Nanobody design against a dinitrogenase iron-molybdenum cofactor biosynthesis domain protein

A site that mixes oily side chains with charged ones poses a chemical problem: a binder has to cover the nonpolar surface without cutting charges off from water and leaving them unpaired. The target here, a dinitrogenase iron-molybdenum cofactor biosynthesis domain-containing protein from Methanobacteriales, offered such a surface across helix, strand and loop. All structures and binding effects described here were computed, and none was measured.

Target sequence: MKIAIASQGREIESQTSDLFGRSRDFIILKMVDDKIITIESVENPFRKDKAAGNLAAQFLAGENINILITGKLGHVALRVLNNASITAYKSHRGTVKQNINLYQQGKLTKLSNLQAGFPTGK

Starting nanobody: QVQLVESGGGLVQAGGSLRLSCAASGSISRALFAGWYRQAPGKERELVAAIFAANGNPYYADSVKGRFTISRDNAKNTVYLQMNSLKPEDTAVYYCAARFRGRRPVYWGQGTQVTVSS

Co-folded model of the target and the binder:
């Protein structure tokens, strides 16, 4: 299972990003039996672009991830992710590491169109 | 590991055309994302055009829609930016960027200068 986390930095100790499209990096984990096998970061090249959320979602759609843990994102981005079979969960304020633990404990809320952020392309 | 090399920049009169090329040392058919950015002096870098493996429709910035066309030639491992009806405000260094399947980083070229004189 591969999990991506929207992050403000390159490290598992980095804070999560409040806005999906404005993330500095995506931290990508490979998980087997609830153990982290690999950790890598991928720069978000779209974080300063006008359509950052939509572009970042299209970028991630090609990464073979199953789960995204993220801050606020718009309906367009969520649709792109769902069409790529990526399930999005709402991050809590805190570090990437803290949010991984919360996900493993089943404490993160799944994002849906009712819980997606703004209707605009954030 | 992967190198992106831009070419085709230069000096051109307003209203003219240029075609930029971005040659990849890896297989461009495996690019999850390929695009062109530009940066003018004193300005932030902006995305001009992009193609994604997951979506067949190219993205264009509003400032270049109808004038610029991004394309990919998989046989030549090359991404192109056809720039028509050039304006002085298109003057910038143009950078190719790509993300490849099975490779970790976003790769960037060194840039090619485009100068549009009035």
């Amino acid at each position: 299972m591969k999990i991506a986390i929207a992050s403000q930095g390159r490290e598992i100790e980095s804070q999560t990003s409040d806005l999906f499209g404005r993330s500095r990096d995506f931290i990508i984990l490979k998980m087997v039996d609830d153990k982290i096998i690999t950790i890598e970061s991928v720069e978000n090249p779209f974080r300063k672009d006008k359509a950052a959320g939509n572009l970042a979602a299209q970028f991630l759609a090609g990464e073979n991830i199953n789960i995204l843990i993220t801050g606020k994102l718009g309906h367009v981005a969520l649709r792109v992710l769902n069409n790529a079979s990526i399930t999005a969960y709402k991050s809590h304020r805190g570090t990437v590491k803290q949010n991984i633990n919360l996900y493993q404990q089943g404490k993160l809320t799944k994002l849906s169109n009712l819980q997606a952020g703004f209707p605009t392309g954030k | 590991q992967v190198q992106l090399v831009e070419s085709g920049g230069g000096l051109v009169q307003a209203g003219g055309s240029l075609r930029l090329s971005c040659a990849a040392s890896g297989s461009i058919s495996r690019a999850l994302f390929a695009g062109w950015y530009r940066q003018a002096p004193g300005k932030e870098r902006e995305l001009v055009a992009a193609i994604f493996a997951a979506n067949g429709n190219p993205y264009y910035a509003d400032s270049v829609k109808g004038r610029f066309t991004i394309s990919r030639d998989n046989a030549k491992n090359t991404v192109y930016l056809q720039m028509n009806s050039l304006k002085p405000e298109d003057t910038a260094v143009y950078y190719c960027a790509a993300r490849f399947r099975g490779r970790r980083p976003v790769y960037w070229g060194q840039g090619t200068q485009v100068t549009v004189s009035s």

Numbering runs sequentially along each chain and follows no antibody scheme. Each candidate was built from and compared with the parent, the best design up to that point, and every change was made in the nanobody.

The first candidate was L32F/F52I/R99P/R104K. In CDR1, L32 had touched target G62, and in CDR2, F52 had lain against target F46, L55, Q58 and F59. In CDR3, R99 had met target V42 and F59 and formed a salt bridge with E63, while R104 had paired with target E40. The predicted effect on binding was negative. The nanobody could not be placed reliably, so no single change could be blamed.

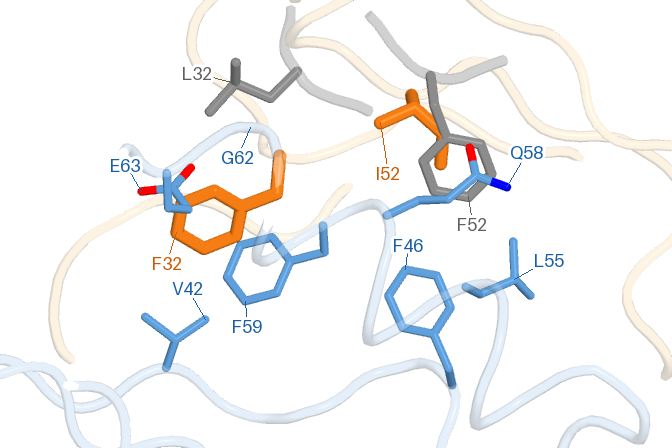
F52I and L32F near target F46, F59 and G62, with old side chains gray, new ones orange and target residues blue. In every panel, a dashed line is a polar contact in that particular model; the text follows the consensus of the predictions, so the two can differ.

F52W/Y59Q/R99Q again replaced F52 and R99, along with CDR2's Y59, which had rested on target L55. In the model, it seemed to hurt binding badly. No dependable binding mode emerged to show why.

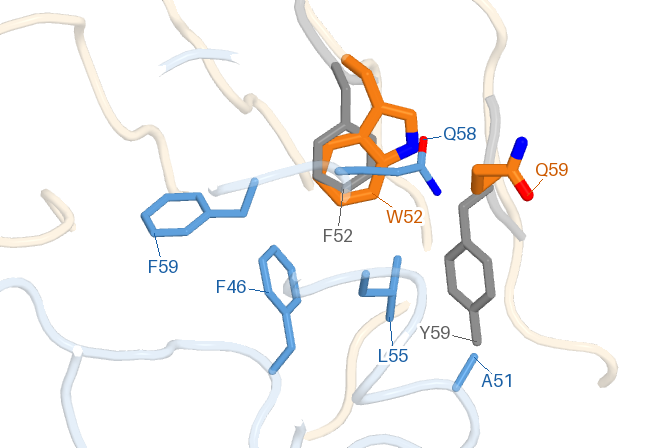
F52W and Y59Q laid onto the parent's pose, near target F46, L55 and F59.

F52W alone enlarged the ring that sat among target F46, L55, Q58 and F59. Recognition of the target was expected to deteriorate. The complex was again uncertain, but tryptophan may have been too bulky for the space that phenylalanine occupied.

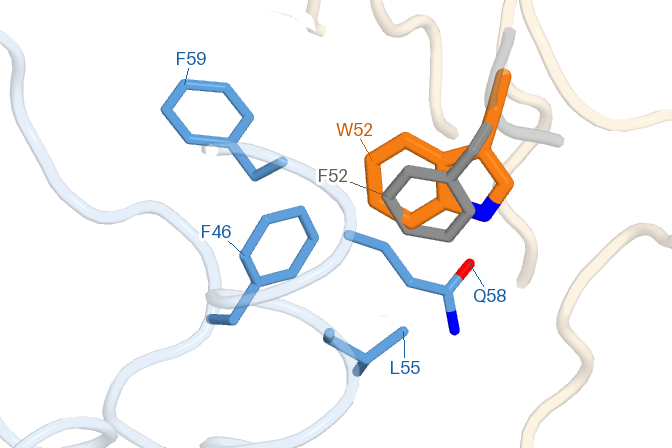
F52W beside target F46, L55, Q58 and F59.

Y59K put a flexible, charged chain in place of the ring on target L55. From what the model said, it likely diminished binding. There was no trustworthy structure, though lysine would plausibly cover a leucine less well than a flat ring does.

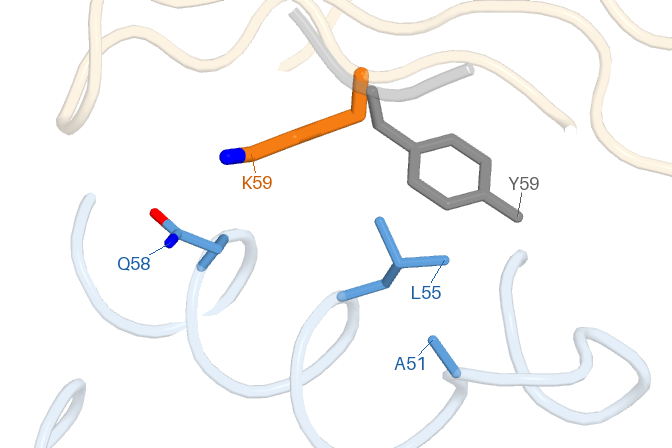
Y59K beside target A51, L55 and Q58.

A31I/R104Y/P105G changed two residues with no steady target contact, A31 and P105, and the arginine paired with target E40. The predicted effect was strongly positive, and this candidate became the parent. Y104 lay against target E40 without the salt bridge, G105 made a backbone hydrogen bond to the same glutamate, and I31 stayed out of contact. Nanobody F33 gained target P45, while L32 largely let go of target G62. Unlike proline, glycine has a backbone NH and bends freely, which may have helped CDR3 settle on the target's strand, but the changes were not tested separately.

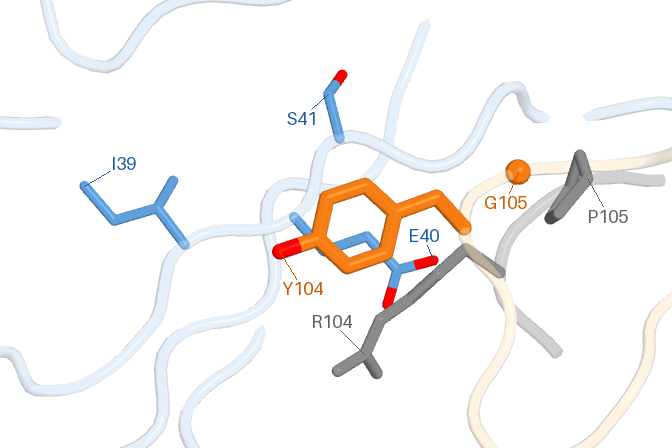
R104Y and P105G beside target I39, E40 and S41.

Next came F33I/F52V/R99Y/R103H. F33 had covered target P45, F46 and F59, next to F52. R99 had paired with target E40 and E63, and R103 had only grazed E40. The modelled changes seemed to hurt binding severely. The nanobody shifted, and although I33 kept the old contacts, V52 lost target F46 and L55. Y99 moved to target E43 and P45, leaving nanobody R101 to take over the salt bridges. Reduced cover of the nonpolar patch at position 52 was one possible cause.

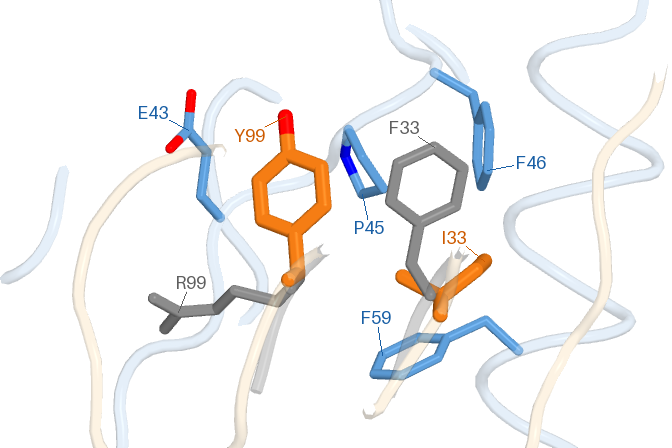
R99Y and F33I near target E43, P45, F46 and F59, with the parent laid onto the new pose.

L32I/F33Y/N55H/V106L altered L32, at the fringe of target G62 and E63, and F33 on the nonpolar patch. It also replaced N55, hydrogen-bonded to target Q58, and V106, which lay on target E43, P45 and F59. Recognition was predicted to deteriorate sharply. I32 stayed marginal, Y33 lost target P45, and neither H55 nor L106 held a steady contact. These combined losses probably outweighed new contacts such as nanobody Y59's hydrogen bond to target D49.

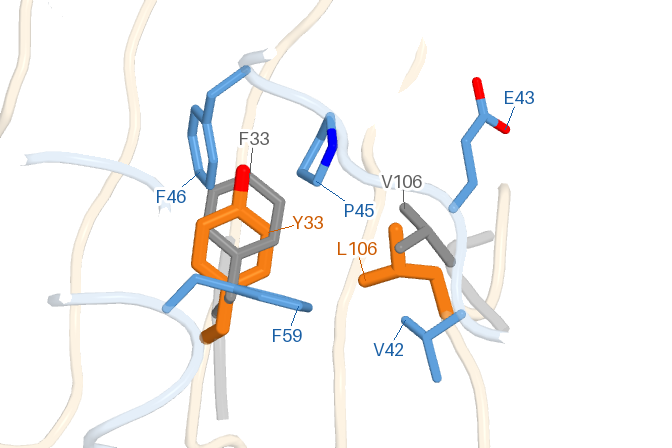
F33Y and V106L near target E43, P45, F46 and F59.

F33T/Y59H/Y104A/G105K replaced the rings on target F46, L55 and E40, respectively, plus the glycine bonded to E40. According to the model, it likely diminished binding by a wide margin. T33 lost target P45 and K105 lost the backbone bond, while H59 and A104 kept their neighbors. Smaller or more polar side chains may have covered the same surface less well.

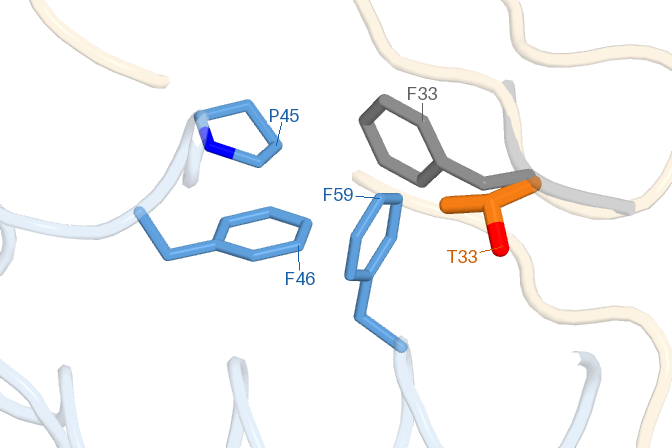
F33T beside target P45, F46 and F59.

L32I/F52N/Y59A combined a change at the peripheral L32 with removal of both CDR2 rings that touched target L55. The computed effect was strongly negative. No reliable placement was found, which was consistent with the earlier single changes at positions 52 and 59.

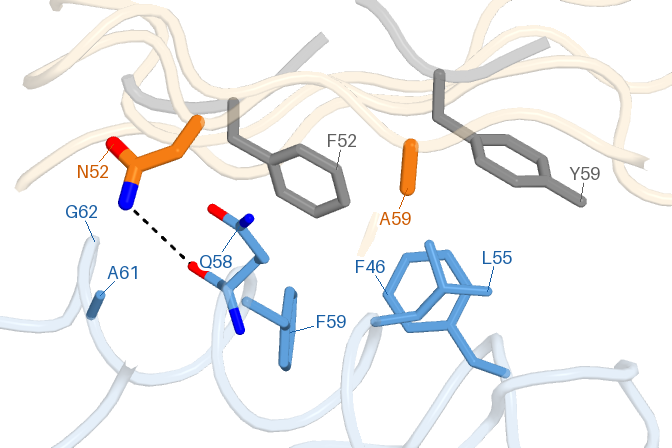
F52N and Y59A near target F46, L55, Q58 and F59.

F33V/A54G/R99L/R103L shrank F33 on the nonpolar patch and A54 on target A61. It also removed R99, with its salt bridges to target E40 and E63, and the barely engaged R103. In the prediction, it seemed to help binding greatly, and it became the parent. The nanobody shifted so that V33 touched target F46 and F59 and L99 touched target P45 and F59, while G54 and L103 had no steady partners. Nanobody A50 reached target F46 and framework Y37 hydrogen-bonded to target D49, although the nanobody's E44 salt bridge and N55 hydrogen bond were lost. Compact aliphatic groups may have let the surfaces seat better together, but the credit belonged to the whole set.

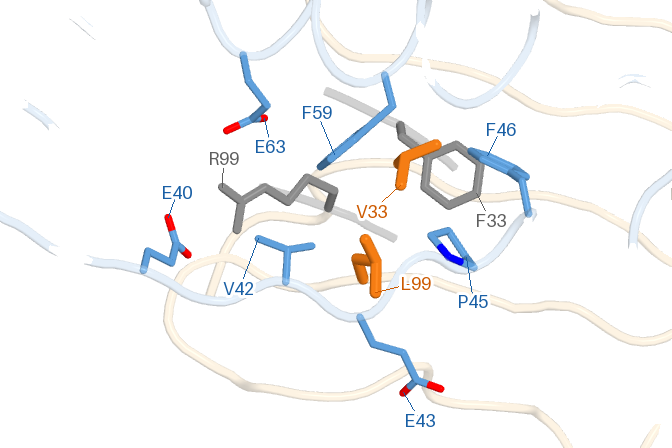
R99L and F33V near target P45, F46, F59 and E63.

L99T put a smaller, polar residue where leucine had touched target P45 and F59. Recognition was expected to continue essentially unaltered, and the parent was kept. T99 held only target P45, but nanobody L32 reached target V42 and nanobody N57 made a backbone hydrogen bond to target Q58, perhaps in compensation.

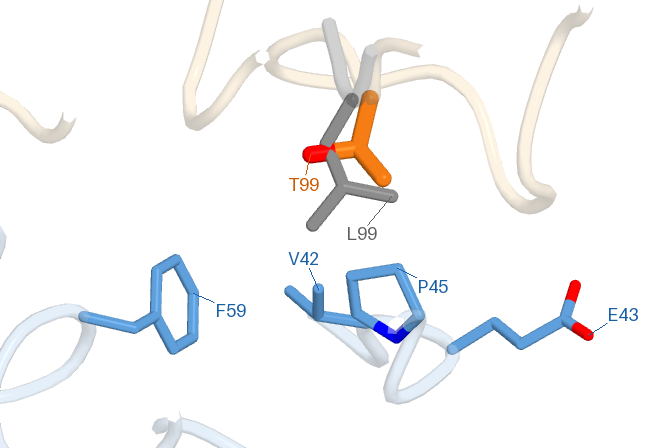
L99T near target V42, P45 and F59.

L32R replaced a leucine that had only brushed target F59 and E63. From what the model said, it likely enhanced binding, and it was carried forward. R32 formed salt bridges with target E40 and E63 and lay along target F59. Nanobody N57 gained its bond to target Q58, while R101 gave up target E40. Arginine probably suited this boundary because its hydrocarbon stem could cover the ring while its charged tip reached the acids.

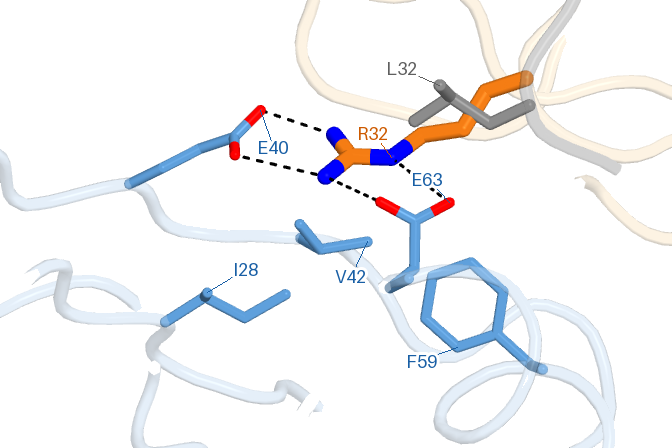
L32R beside target E40, V42, F59 and E63.

F52Y/A53L/Y59I/Y104K changed F52 on target F46, Q58 and F59, A53 on target G62, and Y59 on target L55. It also replaced Y104, which by then lay against target R10, D25, S41 and E43 and hydrogen-bonded to D25. The predicted effect was strongly negative. I59 kept target L55, but Y52 lost target F46, L53 had no steady contact, and K104 sat near the positive target R10. Both poorer packing and charge repulsion could have contributed.

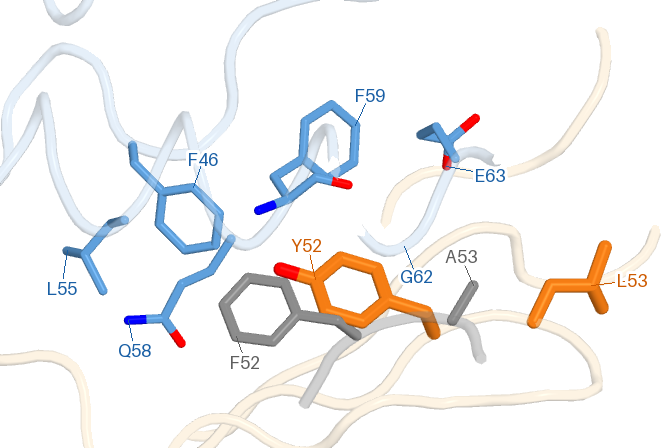
F52Y and A53L near target F46, Q58, F59 and G62.

Y104N on its own swapped the ring spanning target R10, D25, S41 and E43 for a short amide. It seemed to hurt modelled binding. N104 only skimmed target R10 and S41 and made no bond to D25. Polarity alone was apparently not enough without tyrosine's reach and broad face.

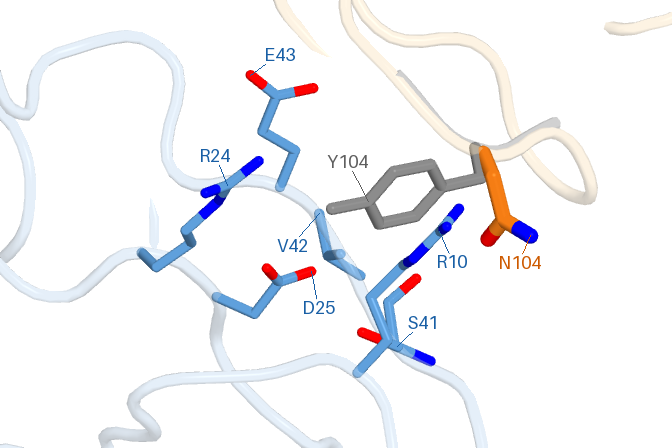
Y104N near target R10, D25, S41 and E43.

F52S/A53M/R101N/Y104K replaced F52 on the nonpolar patch, A53 on target G62, R101 in its salt bridge with target E63, and Y104 beside target D25. Recognition was predicted to deteriorate greatly. The nanobody adopted a different orientation, with S52 scarcely reaching target Q58 and the other new residues making no steady contact. Too many anchors had probably gone at once.

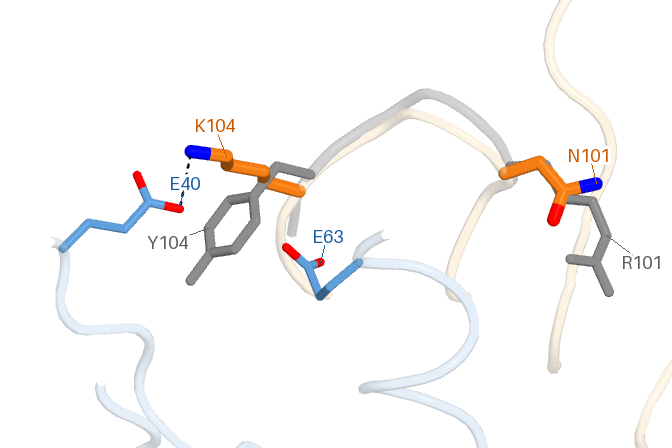
Y104K and R101N with target E40 and E63, the parent laid onto the new pose.

L99I moved the branch point of the side chain on target P45 and F59. By the model's account, it likely had no real effect on binding, and the parent stayed. I99 kept both neighbors, suggesting that the exact shape mattered little here.

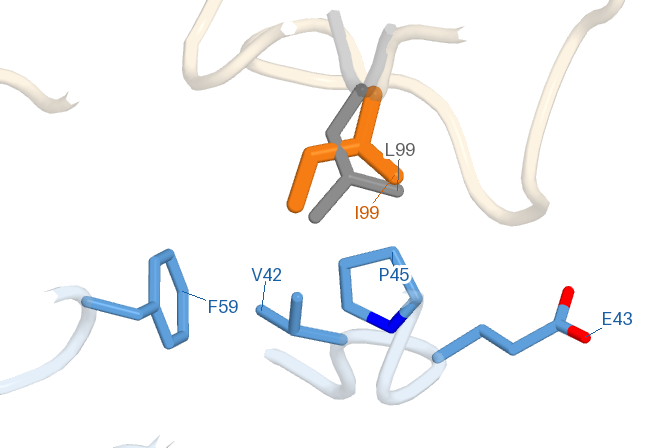
L99I near target V42, P45 and F59.

V106L lengthened a residue that had touched target E43 and P45 and made a backbone hydrogen bond to E43. The computed effect was about neutral, so it was not kept. L106 touched less of target E43 but retained P45 and the hydrogen bond, which presumably depended little on the side chain.

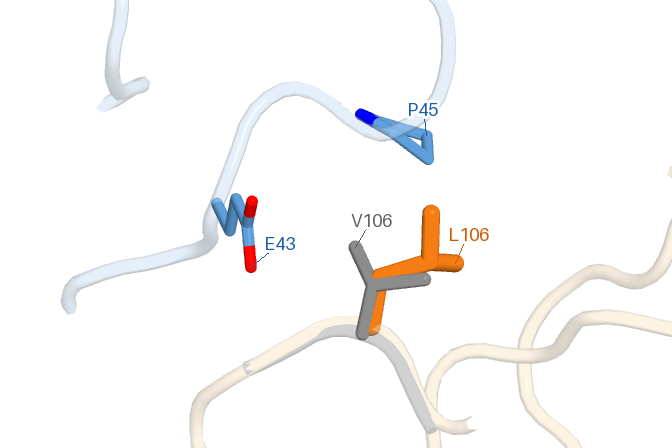
V106L beside target E43 and P45.

R32L/A53L/Y104R removed the arginine bridging target E40 and E63, enlarged the alanine on target G62, and replaced the tyrosine bonded to target D25. In the model, it seemed to hurt binding. L32 kept only target F59, and L53 had no steady contact. R104 formed a salt bridge with target D25 but came close to the like-charged R10. Undoing L32R probably accounted for some of the loss.

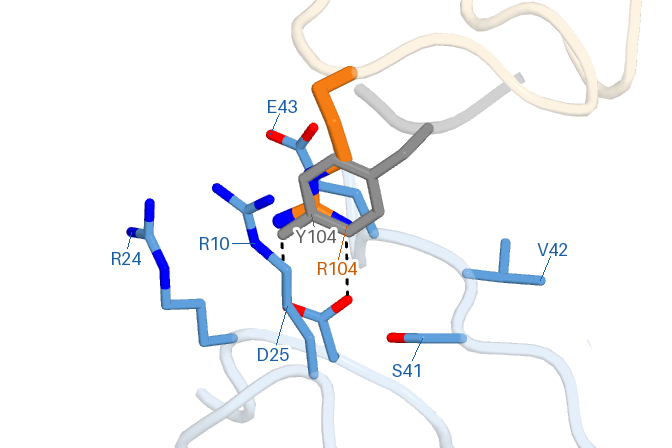
Y104R near target R10, D25 and E43.

The best design overall was therefore the L32R candidate, which differed from the start by A31I/L32R/F33V/A54G/R99L/R103L/R104Y/P105G. It was predicted to bind far better than the starting nanobody, with a confidently modelled interface.

Final nanobody: QVQLVESGGGLVQAGGSLRLSCAASGSISRIRVAGWYRQAPGKERELVAAIFAGNGNPYYADSVKGRFTISRDNAKNTVYLQMNSLKPEDTAVYYCAALFRGLYGVYWGQGTQVTVSS

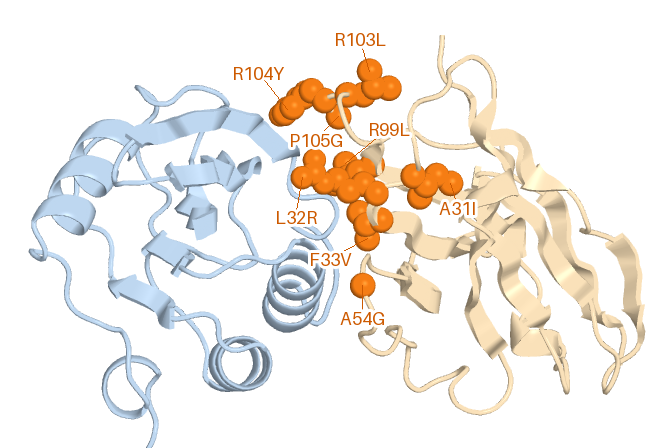
The final complex, with the target pale blue, the nanobody pale orange and side chains that differ from the start as orange spheres.

The predictions favored nonpolar cover over target P45, F46, L55 and F59, supplied by nanobody V33, L47, A50, F52, Y59 and L99. The rings at 52 and 59 appeared worth preserving, since every candidate that changed either fared worse, though only F52W and Y59K were tested alone. Position 99 tolerated leucine, isoleucine or threonine, and 106 took valine or leucine, with its backbone bonded to target E43.

Around that patch, the predictions favored arginine at nanobody position 32 to pair with target E40 and E63, supported by R101, and tyrosine at 104 to lie along target R10 and bond to D25. Nanobody Y37 and N57 added hydrogen bonds to target D49 and Q58. They argued against a short side chain at 104 and, less firmly because these came only in combinations, against a positive charge there or a bulky residue at 53, opposite target G62.